Reading a nanobody interface on a cystatin domain

The surface this nanobody covers is a patch of strands, the loops around them and a short helical turn. It belongs to the target, a cystatin domain-containing protein from Amniota.

The target sequence: RLAGGEACSSPSPALQTRGTAGEAQRIEQKENKVYTVFTAVEYKTQVVAGTNYFIKVDVGQGEHLHLRVFQPLPHKNEAPSLTAYQTGKTANDPLNYF

The starting nanobody: QVQLVESGGGLVQAGGSLRLSCAASGYTFGDFNFGWYRQAPGKERELVAGINDGGDSTYYADSVKGRFTISRDNAKNTVYLQMNSLKPEDTAVYYCAADNVRRIGVYYWGQGTQVTVSS

Predicted structure:
């Protein structure tokens, strides 16, 4: 099941709450790119010892990224972190666990 | 505003079963992942079982695999932990926790329910 984040459903506010500049900046540095559009449009979650969030992000021009953000268990009181990402995706590429 | 109320705890003999319930109120239930945690005296709180908002991803600690089952009933806004083949080592306060998938890092906790397993 796809979690919310489509046009009829709100995009994941987690990226907006954390500020999209932080995740975008990390990826911009690694990819040597600038993203003027960075809009979360879909997400799914995977329960581990903590939570992996998989987030589809529209970066404009039909290009999308898939991000993996790990949230540690709440009693650890540790911040979420970007642990992986995939580039070269389109809107039609399904968001999968990775 | 979000409230989680655990129930179903109690005293049970070893080998017995209990079903814990976590009733959630004050928001749209489908936007949350849930977890059951437990804490025995003198021990750290540990995640026992978790279930994502879609119900398609579950997690179990090794110590409870095959004995405990987490499930959710969105019509009743309730998460369950079915605990079978209980052992004295399972004695702890059990807590329900909710994670808002739209706000990473925002968690809500219940007050806990005591489970005591006697020999």
């Amino acid at each position: 099941r796809l979690a919310g984040g489509e046009a009829c459903s709100s995009p994941s506010p987690a990226l907006q709450t954390r500020g999209t500049a932080g995740e975008a900046q990390r990826i911009e540095q690694k990819e040597n790119k600038v993203y003027t559009v960075f809009t979360a449009v879909e997400y799914k979650t995977q329960v581990v010892a903590g939570t992996n969030y998989f987030i589809k992000v529209d970066v404009g021009q039909g290009e999308h990224l898939h991000l993996r953000v790990f949230q540690p268990l709440p009693h650890k009181n540790e911040a979420p972190s970007l642990t992986a990402y995939q580039t070269g995706k389109t809107a039609n590429d399904p968001l999968n666990y990775f | 505003q979000v409230q989680l109320v655990e129930s179903g705890g109690g005293l049970v003999q070893a080998g017995g079963s209990l079903r814990l319930s976590c009733a959630a109120s004050g928001y749209t239930f489908g936007d949350f992942n849930f977890g059951w945690y437990r804490q025995a005296p003198g021990k750290e709180r540990e995640l026992v079982a978790g279930i994502n908002d879609g119900g398609d991803s579950t997690y179990y600690a090794d110590s409870v695999k095959g004995r405990f089952t987490i499930s959710r009933d969105n019509a009743k806004n309730t998460v369950y932990l079915q605990m079978n083949s209980l052992k004295p080592e399972d004695t702890a306060v059990y807590y329900c926790a909710a994670d808002n998938v739209r706000r990473i890092g925002v968690y809500y906790w219940g007050q806990g329910t005591q489970v005591t397993v006697s020999s």

Residues are numbered sequentially along each chain, not by an antibody convention. All structures here are predicted, and the effect of each substitution is inferred from computation rather than measured. Each step changes the binder and is compared with the best design so far.

1. Assume we introduce Asp56Tyr and Arg102Thr. Asp56, in CDR2, hydrogen bonds to the target's Tyr97, while Arg102, in CDR3, makes a backbone-to-backbone hydrogen bond with its Ala14. Is binding predicted to drop? Yes, it is, and the starting design stays. The variant has no dependable pose to inspect. A backbone bond needs no particular side chain, so trading a small carboxylate for a bulky ring at 56 is the likelier cause.

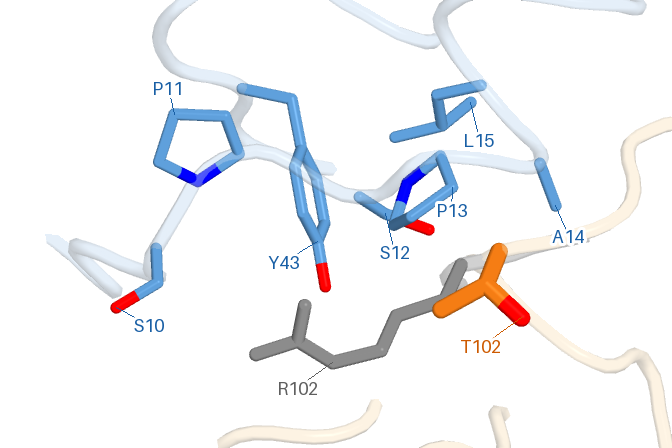
Arg102Thr near target Pro13, Ala14 and Leu15, with the old side chain gray, the new one orange and target residues blue. Here and below, any dashes link polar atoms that lie close in one sampled model; a bond that most other predictions lack is treated as absent in the text.

2. How would you categorise Asn33Val with Arg102Ile: enhancing, reducing or neutral for affinity? Asn33, in CDR1, hydrogen bonds to the target's Thr45, and Arg102 has its backbone link to Ala14. The prediction is neutral, so neither is kept. Val33 grazes the target's Val47 and Thr51, and Ile102 rests against Pro13 and Gln16. Valine's side chain cannot hydrogen bond, but the binder's Asn52 gains a bond to Thr45, which may compensate.

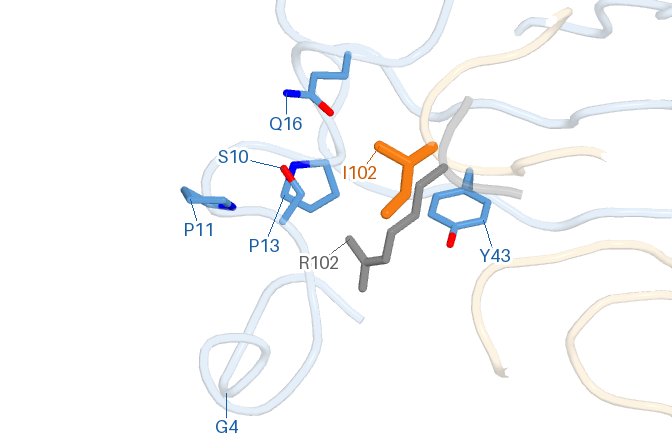
Arg102Ile with target Pro13, Gln16 and Tyr43.

3. Asp56 bonds to the target's Tyr97, and Val101 in CDR3 lies against its Tyr43 and Thr45. With Asp56Val and Val101Glu, would the binder hold on more firmly? No, less firmly by prediction, and we discard the pair. The model cannot place this variant reliably. Either change could be costly: one removes a hydrogen bond acceptor, and the other puts a charge where a nonpolar side chain fitted.

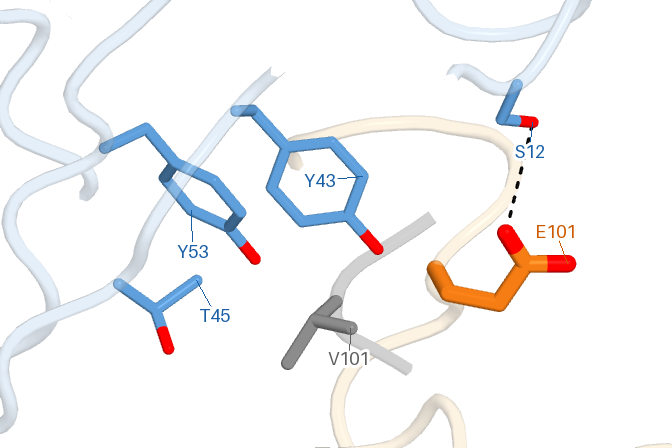
Val101Glu with target Tyr43, Thr45 and Tyr53.

4. Asn33 bonds to the target's Thr45, and Asn52 in CDR2 bonds to that residue's backbone. Will Asn33Thr and Asn52Gln let the binder engage more strongly? No, it is expected to engage less strongly, and both asparagines stay. No trustworthy pose emerges. Since position 33 accepted valine, which is shaped like threonine, suspicion leans toward the longer amide at 52.

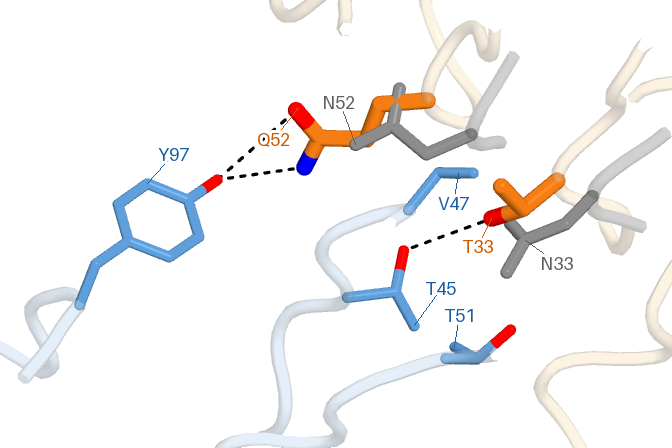
Asn33Thr and Asn52Gln with target Thr45, Val47 and Thr51.

5. Asp99 in CDR3 hydrogen bonds to the target's Tyr53, and Arg102 to the backbone of Ala14. Frankly, are Asp99His and Arg102Glu bad news for binding? No, the predicted news is neutral, and nothing is carried forward. His99 both bonds to and presses against Thr51 and Tyr53, while Glu102 only brushes Ser12, Ala14 and Leu15. A gain at 99 might offset a loss at 102, or neither may matter much.

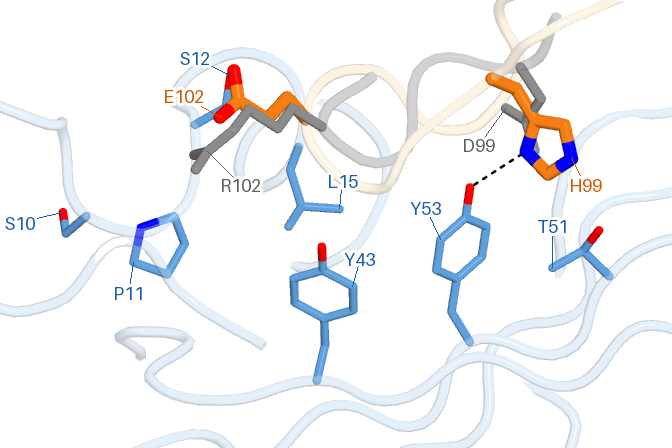
Asp99His and Arg102Glu with target Ser12, Leu15, Thr51 and Tyr53.

6. Suppose we make Gly30Ser and Arg102Leu. Gly30 in CDR1 has no consistent contact with the target, and Arg102 still bonds to its Ala14. Is binding predicted to drop? No, it stays level, and the starting design stands. Ser30 also makes no lasting contact, and Leu102 skims the target's Thr17 and Tyr43. Position 102 seems able to host quite different side chains.

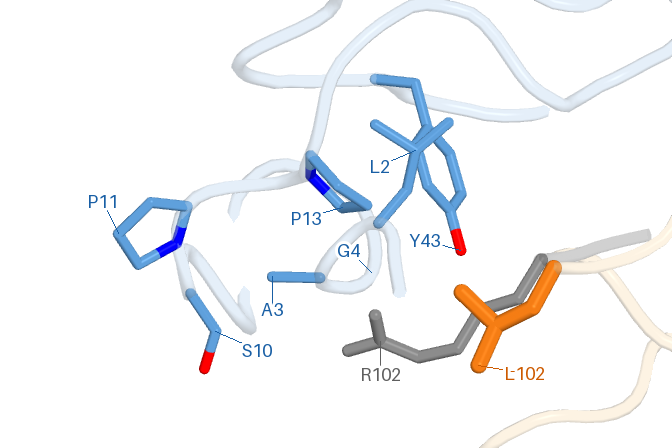
Arg102Leu with target Pro11, Pro13 and Tyr43.

7. Asn100 in CDR3 only just reaches the target's Tyr53. In which category does Asn100Asp belong? It is predicted to enhance affinity, and this variant becomes the best design so far. Asp100 touches Tyr53 just as lightly, so the contacts do not explain the gain. Aspartate keeps the shape and adds a negative charge, which might steady the loop.

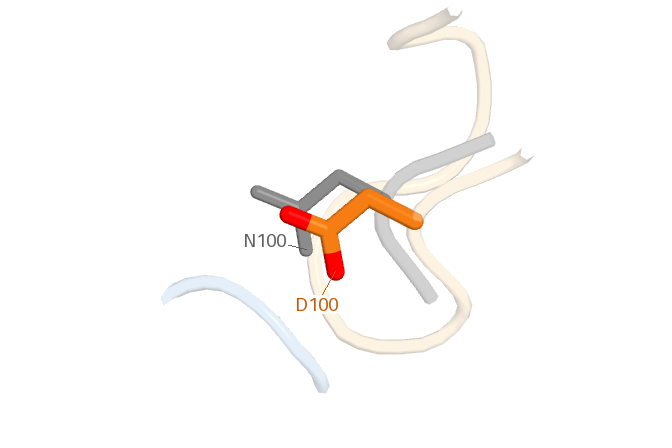
Asn100Asp, with no target residue close enough to be drawn.

8. Asn33 bonds to the target's Thr45, and Asn52 now packs against that residue as well as bonding to its backbone. Had we used Asn33Gln and Asn52Gly, would the grip be firmer? No, the modelled grip is far weaker, and we set both aside. The binder's position becomes uncertain. Glycine has no side chain to offer Thr45, and glutamine may overreach, so both links could be lost together.

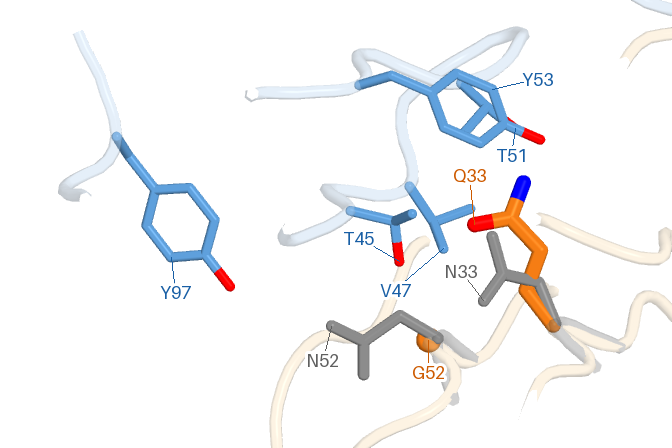
Asn33Gln and Asn52Gly laid onto the earlier design's pose, with target Thr45, Val47 and Thr51.

9. In CDR2, Ser57 bonds to the backbone of the target's Val47, and Tyr59 covers Val47, Val48 and Ala49. Will Ser57Thr and Tyr59Arg strengthen the engagement? No, it is predicted to weaken, so neither stays. There is no reliable pose. Charged arginine is probably a poor substitute for a ring on this nonpolar patch, although threonine's extra methyl could also crowd the backbone bond.

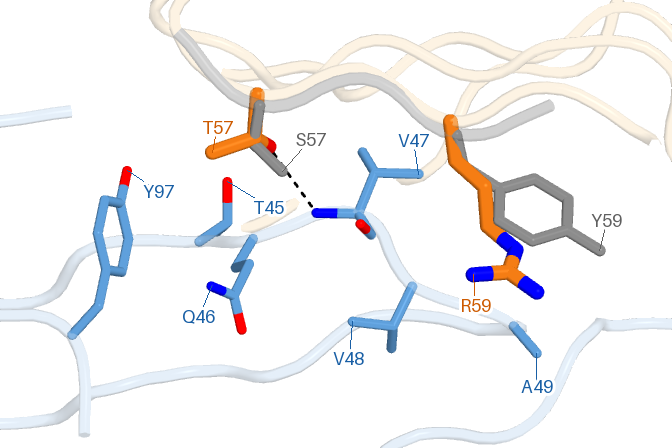
Ser57Thr and Tyr59Arg with target Val47, Val48 and Ala49.

10. Asp31 in CDR1 brushes the target's Tyr43, and Asp99 now bonds to both Thr51 and Tyr53. Do Asp31Arg and Asp99Glu spell trouble? No, predicted binding rises greatly, and both join Asp100 in the best design so far. Arg31 has no steady partner, while Glu99 keeps the hydrogen bonds and adds packing against Thr51 and Tyr53. Its extra methylene may improve the fit, but the charge reversal at 31 could contribute too, and we cannot separate them.

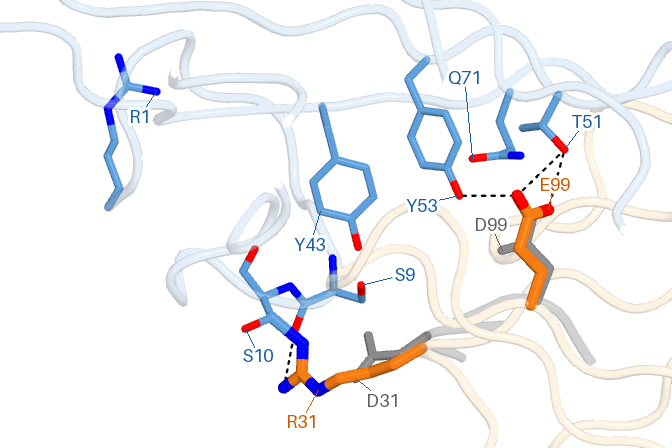
Asp31Arg and Asp99Glu with target Tyr43, Thr51 and Tyr53.

11. Tyr107 in CDR3 leans on the target's Pro74. If we introduce Tyr107Thr, is binding predicted to drop? Yes, and the tyrosine stays. Thr107 still packs against Pro74, so the partner is unchanged. The likely difference is the quality of the contact, since an aromatic ring gives proline a broad face that threonine lacks.

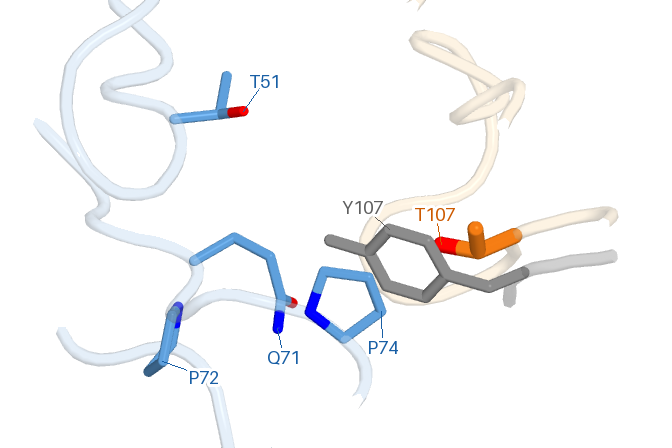
Tyr107Thr with target Gln71, Pro72 and Pro74.

12. Arg103 in CDR3 makes glancing contact with the target's Ala14 and Thr17. Is Arg103Gln enhancing, reducing or neutral? Its computed effect on affinity is neutral, and it is not adopted. Gln103 has no persistent target contact, which suggests that the arginine's light touch and charge contribute little.

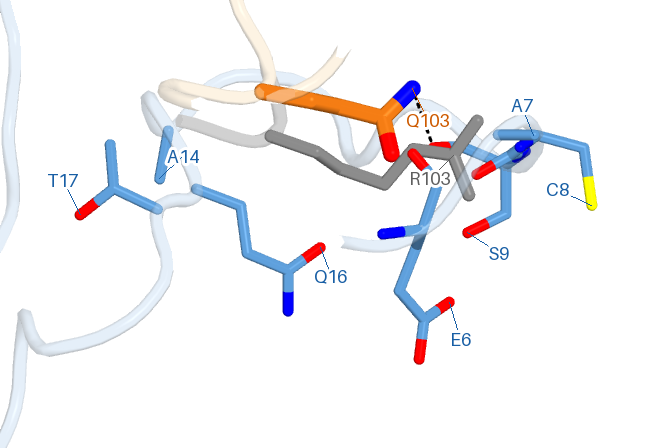
Arg103Gln with target Ala14, Gln16 and Thr17.

13. Glu99 bonds to and packs against the target's Thr51 and Tyr53, while Ile104 in CDR3 nestles among Leu15, Tyr53, Gln71 and Pro80. Would Glu99Ser and Ile104Thr give a firmer hold? No, the predicted hold is much weaker, and we reject them. Ser99 loses steady contact, and Thr104 exchanges the packing for a hydrogen bond to the target's Arg18. The binder's Tyr37 also leaves Pro74, and its Gly105 loses a backbone bond to Gln71. Shrinking both side chains apparently unsettles the neighbouring interface too.

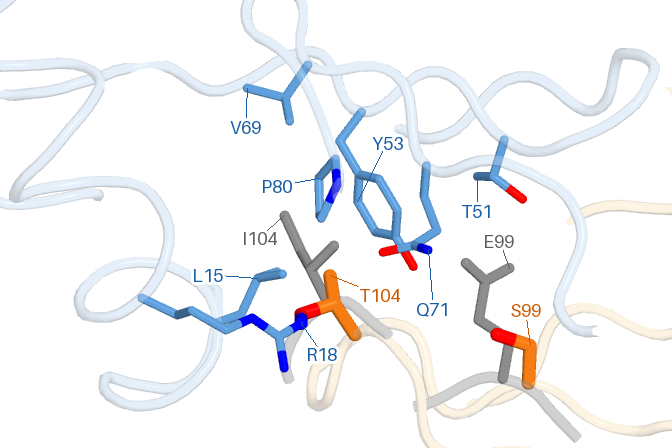
Glu99Ser and Ile104Thr with target Leu15, Arg18, Thr51, Tyr53 and Gln71.

14. Asn52 holds the backbone of the target's Thr45, and Ile104 sits among Leu15, Tyr53, Gln71 and Pro80. Will Asn52Arg and Ile104Leu make the binder engage more strongly? No, far less strongly by prediction, so both are dropped. The model finds no convincing placement. Long arginine probably suits a close backbone contact poorly, and each replacement of Asn52 has accompanied a loss. Leucine's different branching may also matter, but it is not tested alone.

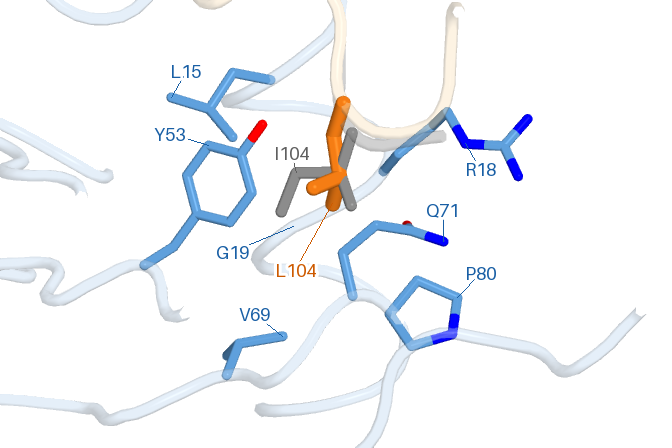
Ile104Leu with target Leu15, Tyr53, Gln71 and Pro80.

15. Gly30 still lacks a steady partner, and Arg102 now only grazes the target's loop from Ser12 to Leu15. Are Gly30Thr and Arg102Leu bad news? No, good news: predicted binding rises, and both enter the best design so far. Thr30 makes no regular contact, while Leu102 packs against the target's Tyr43, a reasonable match of nonpolar side chain and ring. Yet Leu102 brought no gain alongside Ser30 in step 6, so the benefit may depend on Thr30 or on the substitutions adopted since.

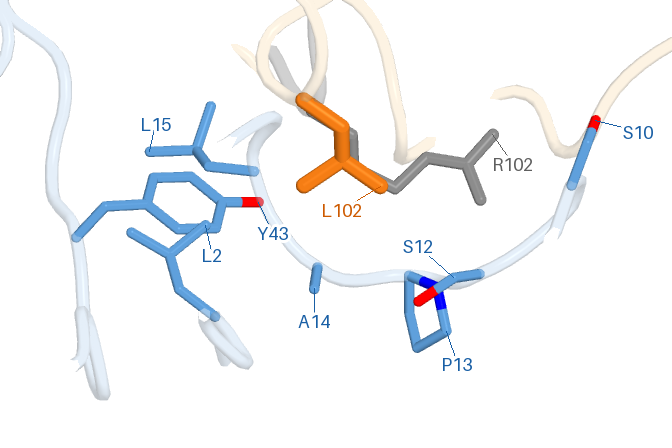
Arg102Leu with target Ser12, Leu15 and Tyr43.

16. Asp100 lightly touches the target's Tyr53, and Tyr107 rests on its Pro74. Assume we make Asp100Ile and Tyr107Leu: is binding predicted to drop? Yes, steeply, and neither is retained. The pose is too uncertain to read. The pair removes both an aspartate and a ring that single substitutions favored, so each may share in the loss.

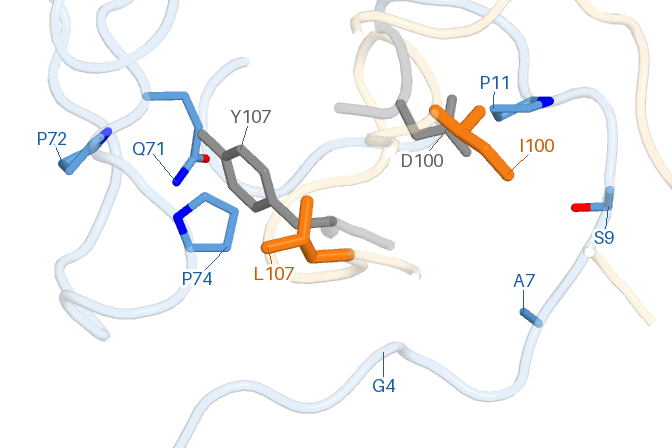
Asp100Ile and Tyr107Leu with target Gln71, Pro72 and Pro74.

The best design overall comes from step 15 and carries Gly30Thr, Asp31Arg, Asp99Glu, Asn100Asp and Arg102Leu. It is predicted to bind far better than the start, with moderate confidence in the modelled interface.

Its sequence: QVQLVESGGGLVQAGGSLRLSCAASGYTFTRFNFGWYRQAPGKERELVAGINDGGDSTYYADSVKGRFTISRDNAKNTVYLQMNSLKPEDTAVYYCAAEDVLRIGVYYWGQGTQVTVSS

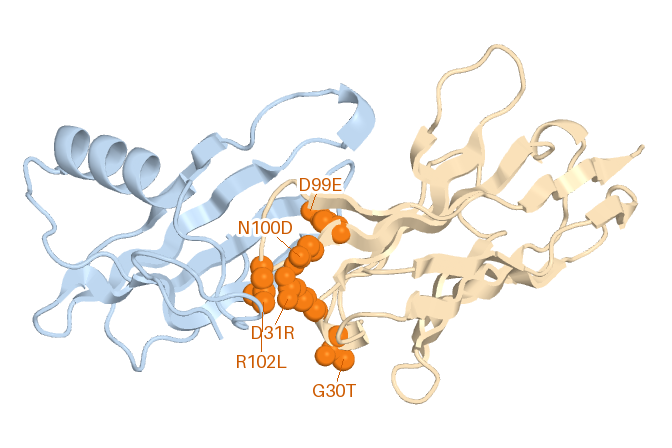
The whole final complex, with the target pale blue, the binder pale orange and side chains that differ from the start as orange spheres.

So what does this target want? Along its strand and loop from Tyr43 to Ala49, the predictions favor short polar binder side chains: Asn33, Asn52 and Asp53 at Thr45, and Ser57 at the Val47 backbone, with Asp56 reaching Tyr97 nearby. They favor nonpolar cover beside these, from Tyr59 over Val47 to Ala49 and from Val101 and Leu102 on Tyr43.

In the binder's CDR3, they favor Glu99 reaching the target's Thr51 and Tyr53, aspartate at 100, and Ile104 packed among Leu15, Tyr53, Gln71 and Pro80. The target's Pro74 seems to want a ring at 107, joined by framework Tyr37 and Trp109, while framework Leu47 meets the target's Leu73.

Binder positions 102 and 103 look the most tolerant, and Thr30 and Arg31 come with gains that their contacts cannot explain. The predictions argue against losing the ring at 107. With less certainty, because those substitutions came in pairs, they also argue against replacing Asn52, Asp56 or Ile104, shrinking Glu99, making 100 nonpolar, or putting charge at 59 or 101.